Designing a minibinder against a P27 family phage terminase small subunit

The target was a P27 family phage terminase small subunit from Actinomycetes.

Target sequence: MTDTAPTPAPAPATLGEHGAALWDRLLTHLTFDVHELVILATACAMADKIAALDAAVAEDGYMVTSARGARRVHPAIAESRQLALAQARIFVALRVPQGYSTSQTPSGPLRQAQRRGMRGVQQLPRSA

Starting binder sequence: SLDEKILELKDKIVNGVGKYLRAILGEGDEEAEKKIEKFVRELKNDPKIKTVDDMVAAVNKFLQ

Structure prediction before any mutation:
């Protein structure tokens, strides 16, 4: 049991299930400076929006009927894609290794992208 | 806490947000650069911005 590493910052309260899970996973493995945490939280919040948009598409299907009767591609598809692109740009700018960003599966060996400090496991809770 | 660090280091944190917004939106858009500079100045000076959640909401709104 290793217990010498600092405790990661808790997920901001406005993150939903998907955002908080991503935040916790990233901070388990990576160290971020305080000035990076706001934009990191923004990227995590995008995961919640992406999940909600994707759920709407799963519920409604890829094609929907407008009020005028026309068949159209579900507008949430394009919105979800734009959020995923913005999220990926945030992770690239933060130099998050692709194996930690959840939306990407490496097809081969990961690049040496150790631009961030590696975080040790932190178990110590803080006094309230 | 993280919220306490926001209060202590607000200017540094907001400058960092601006750096990453420039990386996200691209360097070739003069209007985006002007909007980012204005947003950074406004965020630094907004007394309602006190927490990480406040800043995240502001950044999300700016990106929409």
């Amino acid at each position: 049991m290793t217990d010498t590493a600092p405790t990661p910052a808790p997920a901001p309260a406005t993150l939903g299930e998907h955002g908080a899970a991503l935040w916790d996973r990233l901070l388990t493995h990576l160290t971020f400076d305080v000035h990076e945490l706001v934009i990191l939280a923004t990227a995590c919040a995008m995961a919640d929006k992406i999940a909600a948009l994707d759920a709407a598409v799963a519920e409604d299907g890829y094609m929907v009927t407008s009020a005028r009767g026309a068949r159209r591609v579900h507008p949430a598809i394009a919105e979800s894609r734009q959020l995923a692109l913005a999220q990926a740009r945030i992770f690239v700018a933060l130099r998050v290794p692709q194996g930690y960003s959840t939306s990407q599966t490496p097809s081969g060996p990961l690049r040496q992208a150790q631009r961030r400090g590696m975080r040790g496991v932190q178990q110590l809770p803080r006094s309230a | 806490s993280l919220d306490e660090k926001i209060l202590e280091l607000k200017d540094k944190i907001v400058n960092g947000v601006g750096k990453y917004l420039r990386a996200i939106l691209g360097e070739g858009d003069e209007e985006a650069e002007k909007k980012i500079e204005k947003f950074v100045r406004e965020l630094k000076n907004d007394p309602k911005i006190k927490t990480v959640d406040d800043m995240v909401a502001a950044v999300n709104k700016f990106l929409q």

All structures and binding outcomes here were predicted by computation, and none was measured.

Round 1 introduced Ala23Ser and Val56Leu into the starting binder, and the variant underperformed in silico. Binder Ala23 had only grazed target Ala93, while Val56, in the binder's third helix, had rested against target Ala41. The variant could not be placed reliably on the target. Leucine may have been too long for the space beside Ala41, but its effect could not be separated from the serine's.

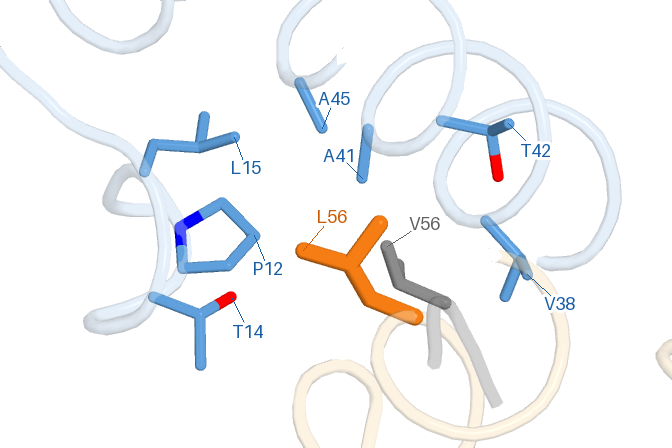
Val56Leu near target Val38, Ala41 and Thr42, with the old side chain in gray, the new one in orange and target residues in blue. Each close-up shows one of several predicted models, with close polar atoms joined by dashes; the text follows the consensus of the predictions, so the two can differ.

Round 2 paired Lys5Asp with Gly16Arg, and predicted binding was much weaker. In the binder's first helix, Lys5 had lain against target Val34, and Gly16 had just reached target His35. No dependable binding mode emerged. Aspartate lacks lysine's long hydrocarbon stem, and arginine adds bulk where there was no side chain, so either could have disturbed the fit.

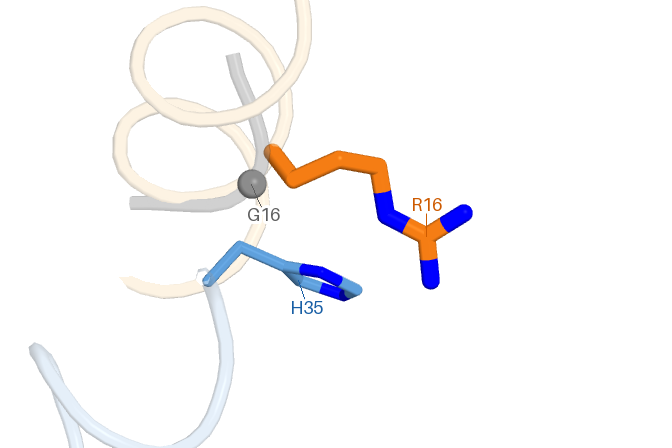
Gly16Arg beside target His35.

In round 3, Ile13Val and Val17Phe were strongly disfavored by the calculation. Binder Ile13 had covered target Val34, His35 and Val38, with Val17 also meeting Val38. The new complex was uncertain, but shrinking one side chain while enlarging its neighbor a turn away plausibly made this helical face uneven.

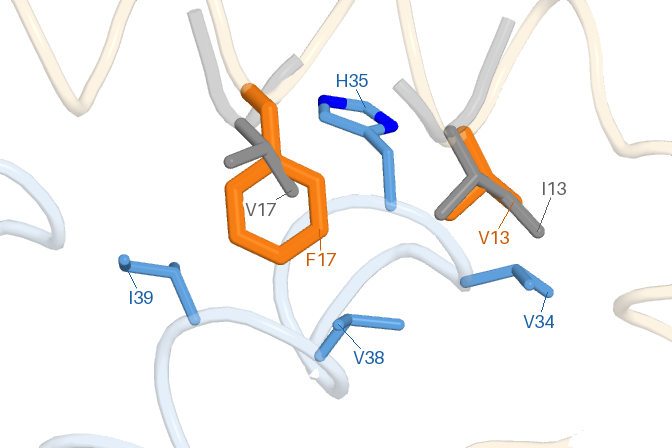
Ile13Val and Val17Phe opposite target Val34, His35, Val38 and Ile39.

Round 4 combined Tyr20Leu with Val59Ile and outperformed the start by a wide margin in silico. Binder Tyr20 had hydrogen-bonded to target Glu36 and leaned on Glu36, Ile39, Ala93 and Leu94. Leucine gave up the hydrogen bond and Ala93, kept the other packing and added target His35. Binder Ile59 retained valine's contact with target Thr42 and, being a carbon larger, also reached Ile39. Closer nonpolar packing around target Ile39 may have outweighed the lost bond, although neither substitution was tested alone. Both were carried forward in the new running best.

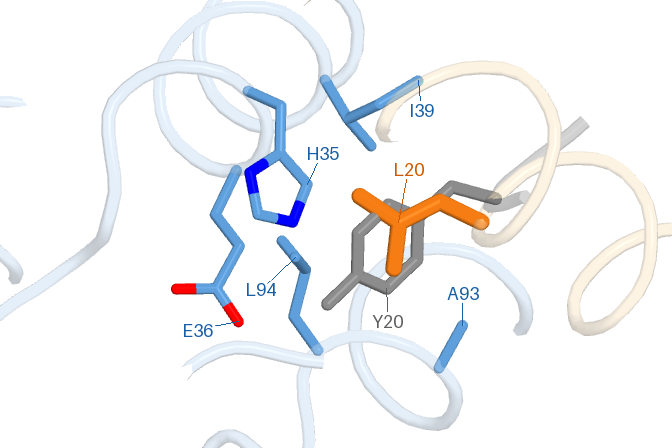
Tyr20Leu among target His35, Glu36, Ile39, Ala93 and Leu94.

Round 5 added Leu2Asn and Gly16Gln to this design, and the result was far inferior by the score. Binder Leu2 had sat against target Leu37, with Gly16 at the fringe of target His35. The variant had no trustworthy placement. A polar amide would probably be a poor partner for Leu37, and glutamine may also have crowded His35.

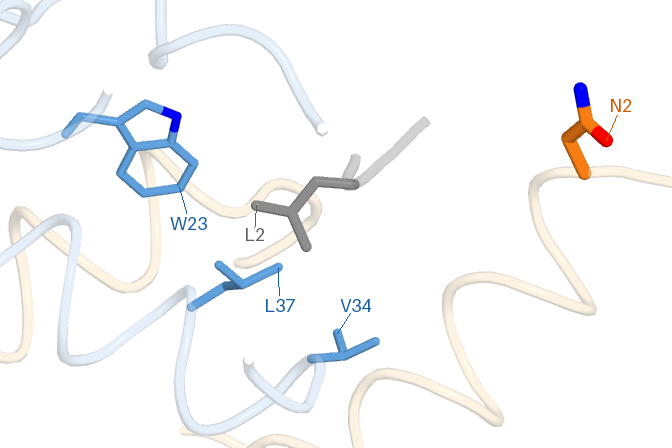
Leu2Asn near target Trp23, Val34 and Leu37, with the variant overlaid on the earlier design's pose.

The substitutions of round 6, Ile13Met and Val56Asn, were expected to hurt considerably. Binder Ile13 had contacted target Val34 and His35, and Val56 had contacted target Ala41 and Thr42. The new contacts could not be established. Both changes removed compact, branched hydrophobic groups, which may have loosened the first and third helices from the target together.

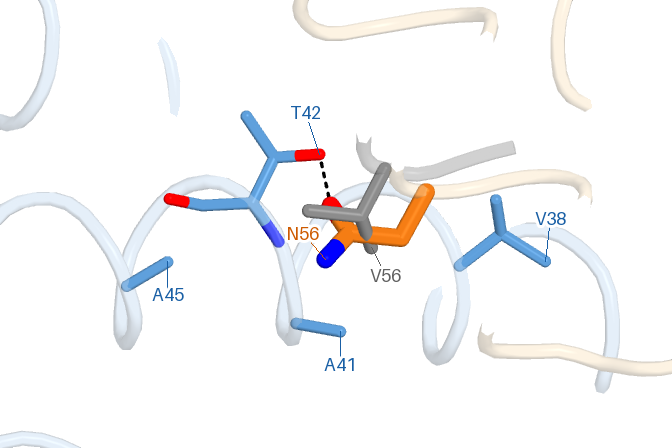
Val56Asn beside target Val38, Ala41, Thr42 and Ala45.

With Ile59Leu and Leu63Asn in round 7, predicted binding weakened sharply. Binder Leu59 kept target Ile39 but exchanged Thr42 for Val38. Binder position 63 went from skimming target Met46 and Ile90 to skimming Thr42. Elsewhere, binder Val17 gained target His35 and Leu21 gained target Ile39, while Ile24 lost target Arg89 and Val56 lost target Thr42. Poorer coverage of Thr42 was one possible cause.

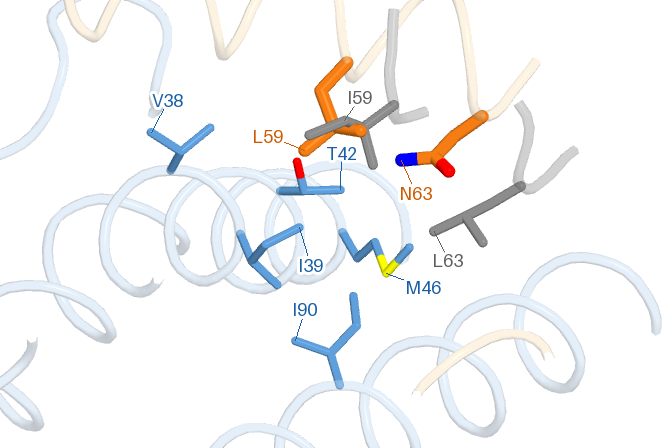
Ile59Leu and Leu63Asn with target Val38, Ile39, Thr42, Met46 and Ile90.

Round 8 tested Leu21Arg with Val56Ile, a pair that underperformed badly in silico. Binder Leu21 had made only glancing contact with target Ile39, whereas Val56 had fitted against target Ala41 and Thr42. No reliable complex was obtained. A charge near the nonpolar patch, or extra bulk at position 56, could have been responsible.

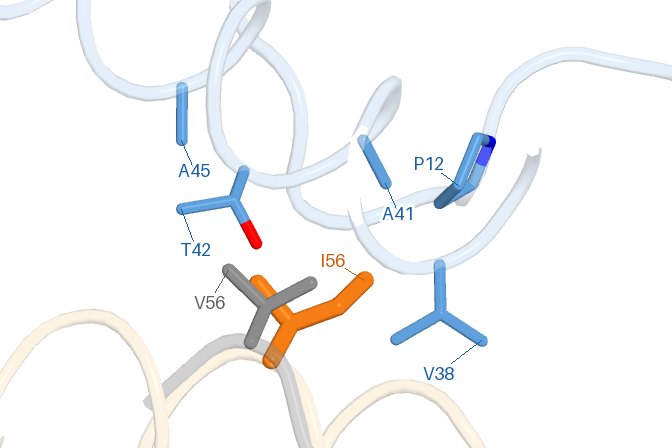
Val56Ile near target Val38, Ala41 and Thr42, with the variant superimposed on the earlier design's pose.

In round 9, Ile13Arg and Val17Leu left predicted binding about the same. Binder Arg13 preserved the contacts with target Val34 and His35 and formed a salt bridge to Asp33. Binder Leu17 kept target Ile39 but lost Val38, while binder Leu9 came to lie against target Val34, His35 and Val38. Gains and losses may have canceled, and neither substitution was kept.

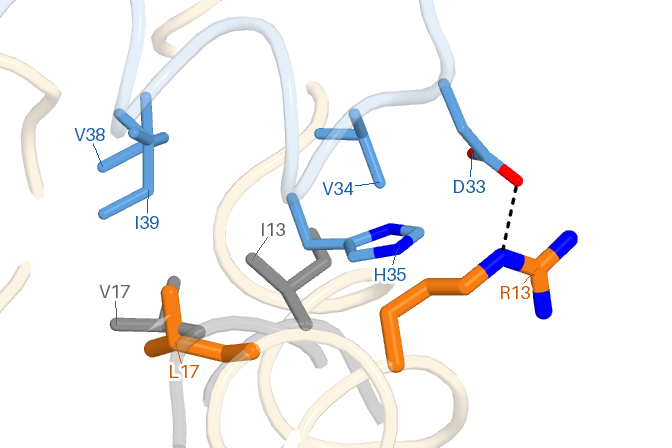
Ile13Arg and Val17Leu facing target Asp33, Val34, His35, Val38 and Ile39.

Round 10 brought Lys19Ile and Leu20Phe, which the calculation strongly disfavored. Binder position 19 made no lasting target contact in either form. Phe20 kept target Ile39 and Leu94 but traded His35 and Glu36 for Ile90 and Ala93. Binder Ile24 and Ile59 both lost target Ile39, suggesting that the ring disrupted the shared packing there.

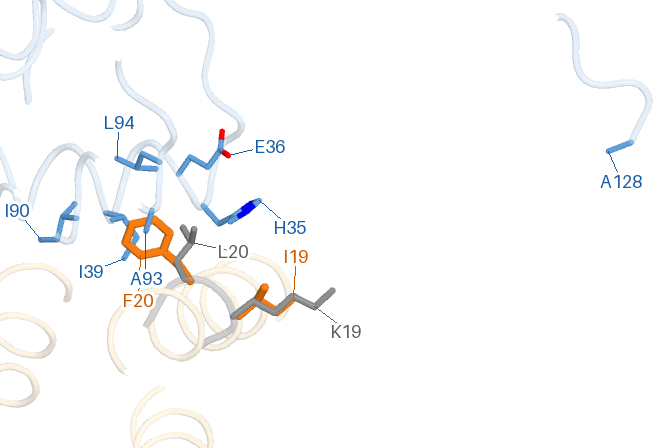
Leu20Phe and Lys19Ile with target His35, Glu36, Ile39, Ile90, Ala93 and Leu94.

Leu20Trp and Ala23Tyr, in round 11, were far inferior by the score. Binder Leu20 had nestled among target His35, Glu36, Ile39 and Leu94, with Ala23 brushing target Ala93. The variant's position was unresolved. Two large rings about a helical turn apart probably demanded more room than this surface offered.

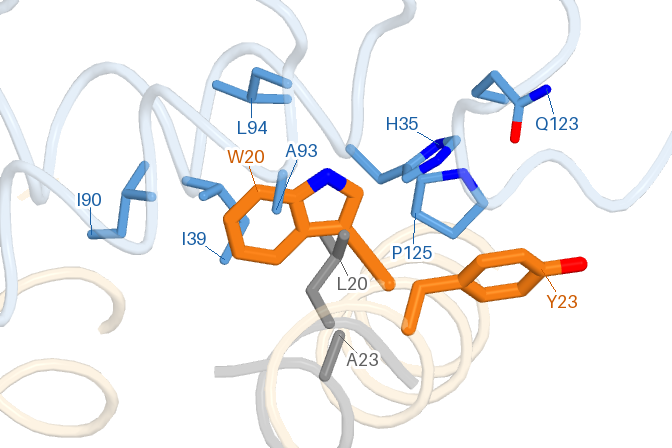
Leu20Trp and Ala23Tyr near target His35, Ile39, Ala93 and Leu94.

Round 12 made the substitutions Lys5Arg and Ile13Leu, and predicted binding was much weaker. Both original binder residues had touched target Val34, and Ile13 had also met target His35. Although charge and hydrophobicity were conserved, no credible arrangement was found, and the contacts did not explain so large a loss.

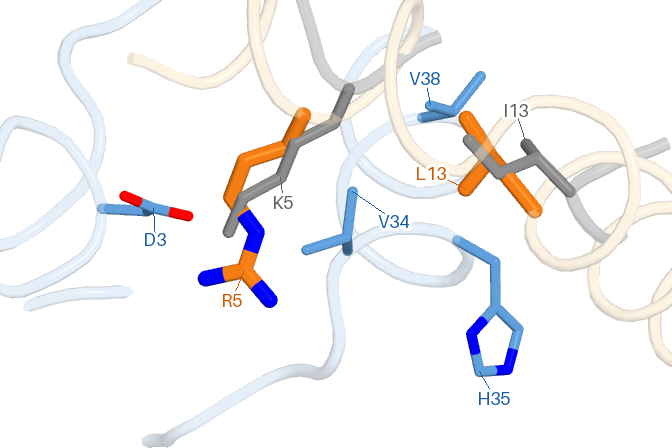
Ile13Leu and Lys5Arg around target Val34, His35 and Val38.

In round 13, Lys5Gln and Asn60Ser were favored by the calculation. Binder Gln5 lay against target Val34 just as lysine had. Binder Asn60 had lightly touched target Thr42, Ala45, Met46 and Lys49, and the smaller serine grazed only Thr42 and Lys49. These modest differences gave no clear reason for the gain. Both substitutions joined Leu20 and Ile59 in the running best.

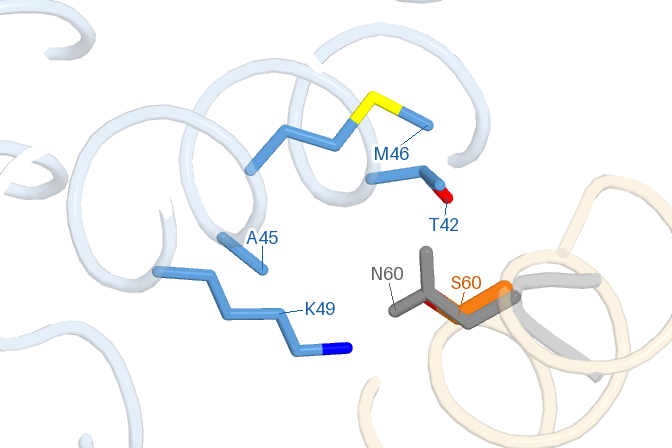
Asn60Ser beside target Thr42, Ala45, Met46 and Lys49.

Round 14 applied Val17Ile and Glu37Ser to the updated binder and was essentially level with it by the score. Binder Ile17 kept target His35 and Val38 but lost Ile39, as did binder Ile24. Binder position 37, in the second helix, had no persistent target contact before or after. Position 17 appeared to tolerate a slightly larger aliphatic group, but the running best was unchanged.

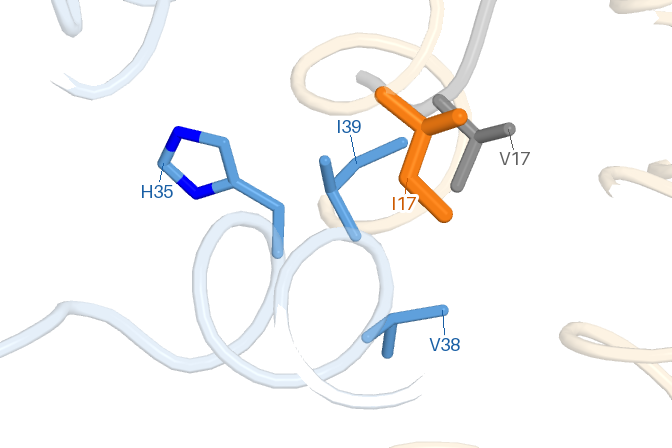
Val17Ile opposite target His35, Val38 and Ile39.

Gly16Phe and Leu20Trp followed in round 15 and greatly underperformed in silico. Both binder positions had bordered target His35, glycine only marginally, and Leu20 had also engaged target Glu36, Ile39 and Leu94. As with the earlier tryptophan variant, the complex could not be modeled with confidence, and crowding was again a reasonable inference.

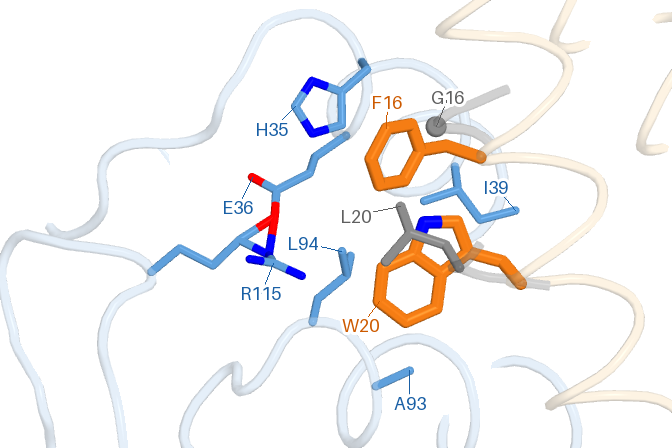
Leu20Trp and Gly16Phe near target His35, Glu36, Ile39 and Leu94.

Round 16 combined Leu2Phe with Asp53Phe, a change expected to hurt substantially. Binder Leu2 had contacted target Ala9, Trp23 and Leu37, whereas Phe2 met target Val34, Leu37 and Val38. Binder Phe53 still touched target Thr14, but its ring could not reproduce aspartate's hydrogen bond. The binder shifted on the target, perhaps because those lost interactions had helped to locate it.

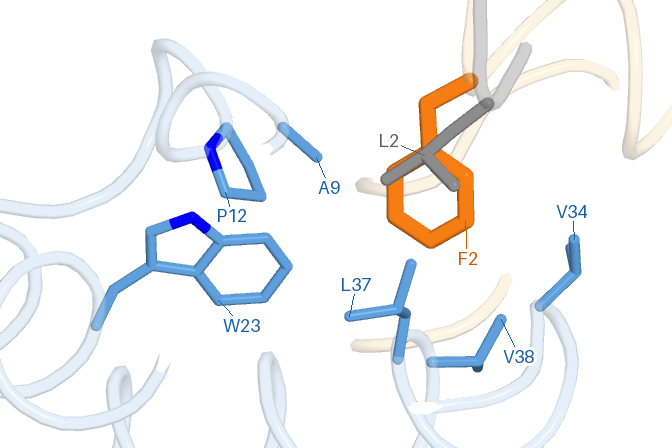
Leu2Phe among target Ala9, Trp23, Val34, Leu37 and Val38.

For Leu20Phe and Val56Phe in round 17, predicted binding was far weaker. Binder Leu20 had occupied the space between target His35, Glu36, Ile39 and Leu94, and Val56 had abutted target Ala41 and Thr42. No convincing placement remained. Rigid rings may have fitted poorly at either site, in keeping with earlier rounds.

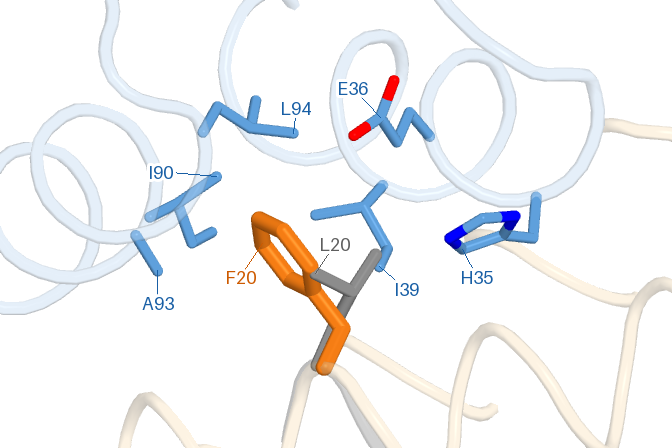
Leu20Phe with target His35, Glu36, Ile39, Ile90, Ala93 and Leu94.

Round 18 introduced Leu2Ala and Val17Asp, and the calculation heavily disfavored them. Binder Ala2 lost leucine's hold on target Ala9, Trp23 and Leu37, and Asp17 kept target His35 and Ile39 but lost Val38. Binder Gln5 and Ile13 parted from target Val34, and Ile13 from His35 too. New contacts from binder Leu9 to target Val34 and Val38, and from Leu20 to target Ala93, evidently did not compensate. Lost packing and a charge beside nonpolar residues were both likely costs.

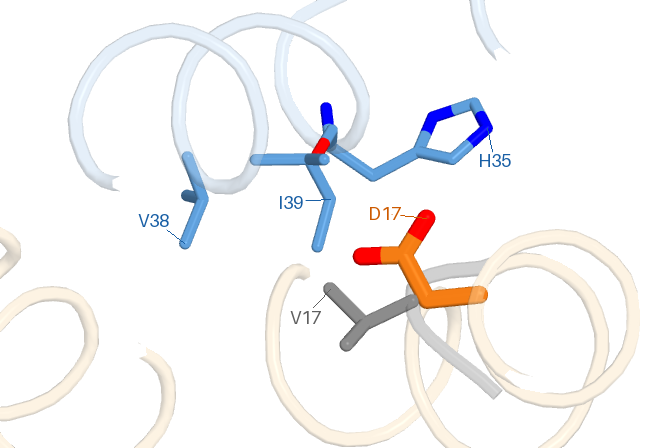
Val17Asp facing target His35, Val38 and Ile39.

In round 19, Val17Asn with Met55Leu proved far inferior by the score. Binder Asn17 still met target His35, Val38 and Ile39, and Leu55 still met target Val38. Binder Ile59 gained target Val38 and Leu63 gained target Met46, while Ile24 lost target Ala93 and Val56 lost target Thr42. The contacts alone explained little, although burying a polar amide may have been costly.

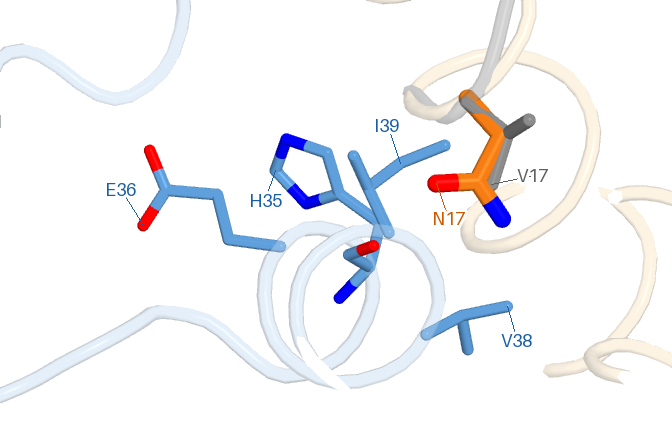
Val17Asn beside target His35, Glu36, Val38 and Ile39.

The best design overall came from round 13 and carried Lys5Gln, Tyr20Leu, Val59Ile and Asn60Ser. Its interface was modeled with confidence, and its predicted binding was much stronger than that of the start.

Final binder sequence: SLDEQILELKDKIVNGVGKLLRAILGEGDEEAEKKIEKFVRELKNDPKIKTVDDMVAAISKFLQ

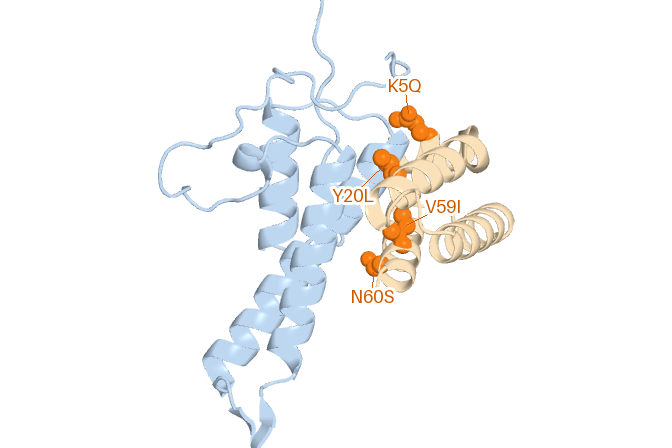
The whole final complex, with the target in pale blue, the binder in pale orange and side chains that differ from the start as orange spheres.

Against this target, the predictions favored a mostly aliphatic surface spread over two binder helices. On the first, Leu2 met target Ala9, Trp23 and Leu37, and Gln5 and Ile13 covered target Val34. Binder Val17, Leu20 and Ile24 surrounded target Ile39, with Leu20 extending to target Leu94 and Ile24 to target Arg89, Ile90 and Ala93. On the third helix, Val52 met target Pro12, Asp53 hydrogen-bonded to target Thr14, and Met55 met target Val38. Binder Val56 lay against target Ala41 and Thr42, and Ile59 bridged target Ile39 and Thr42.

Because substitutions came in pairs, preferences at single binder positions remained inferences. The calculations favored leucine at 2 and 20, a small to medium aliphatic residue at 17, a hydrogen-bonding partner at 53, valine at 56 and isoleucine at 59, along with glutamine at 5 paired with serine at 60. Isoleucine suited position 13, where arginine reaching target Asp33 was tolerated alongside Leu17. The predictions argued for avoiding aromatic rings at 2, 17, 20 and 56, polar residues at 2, 17 and 56, and large side chains in place of Gly16.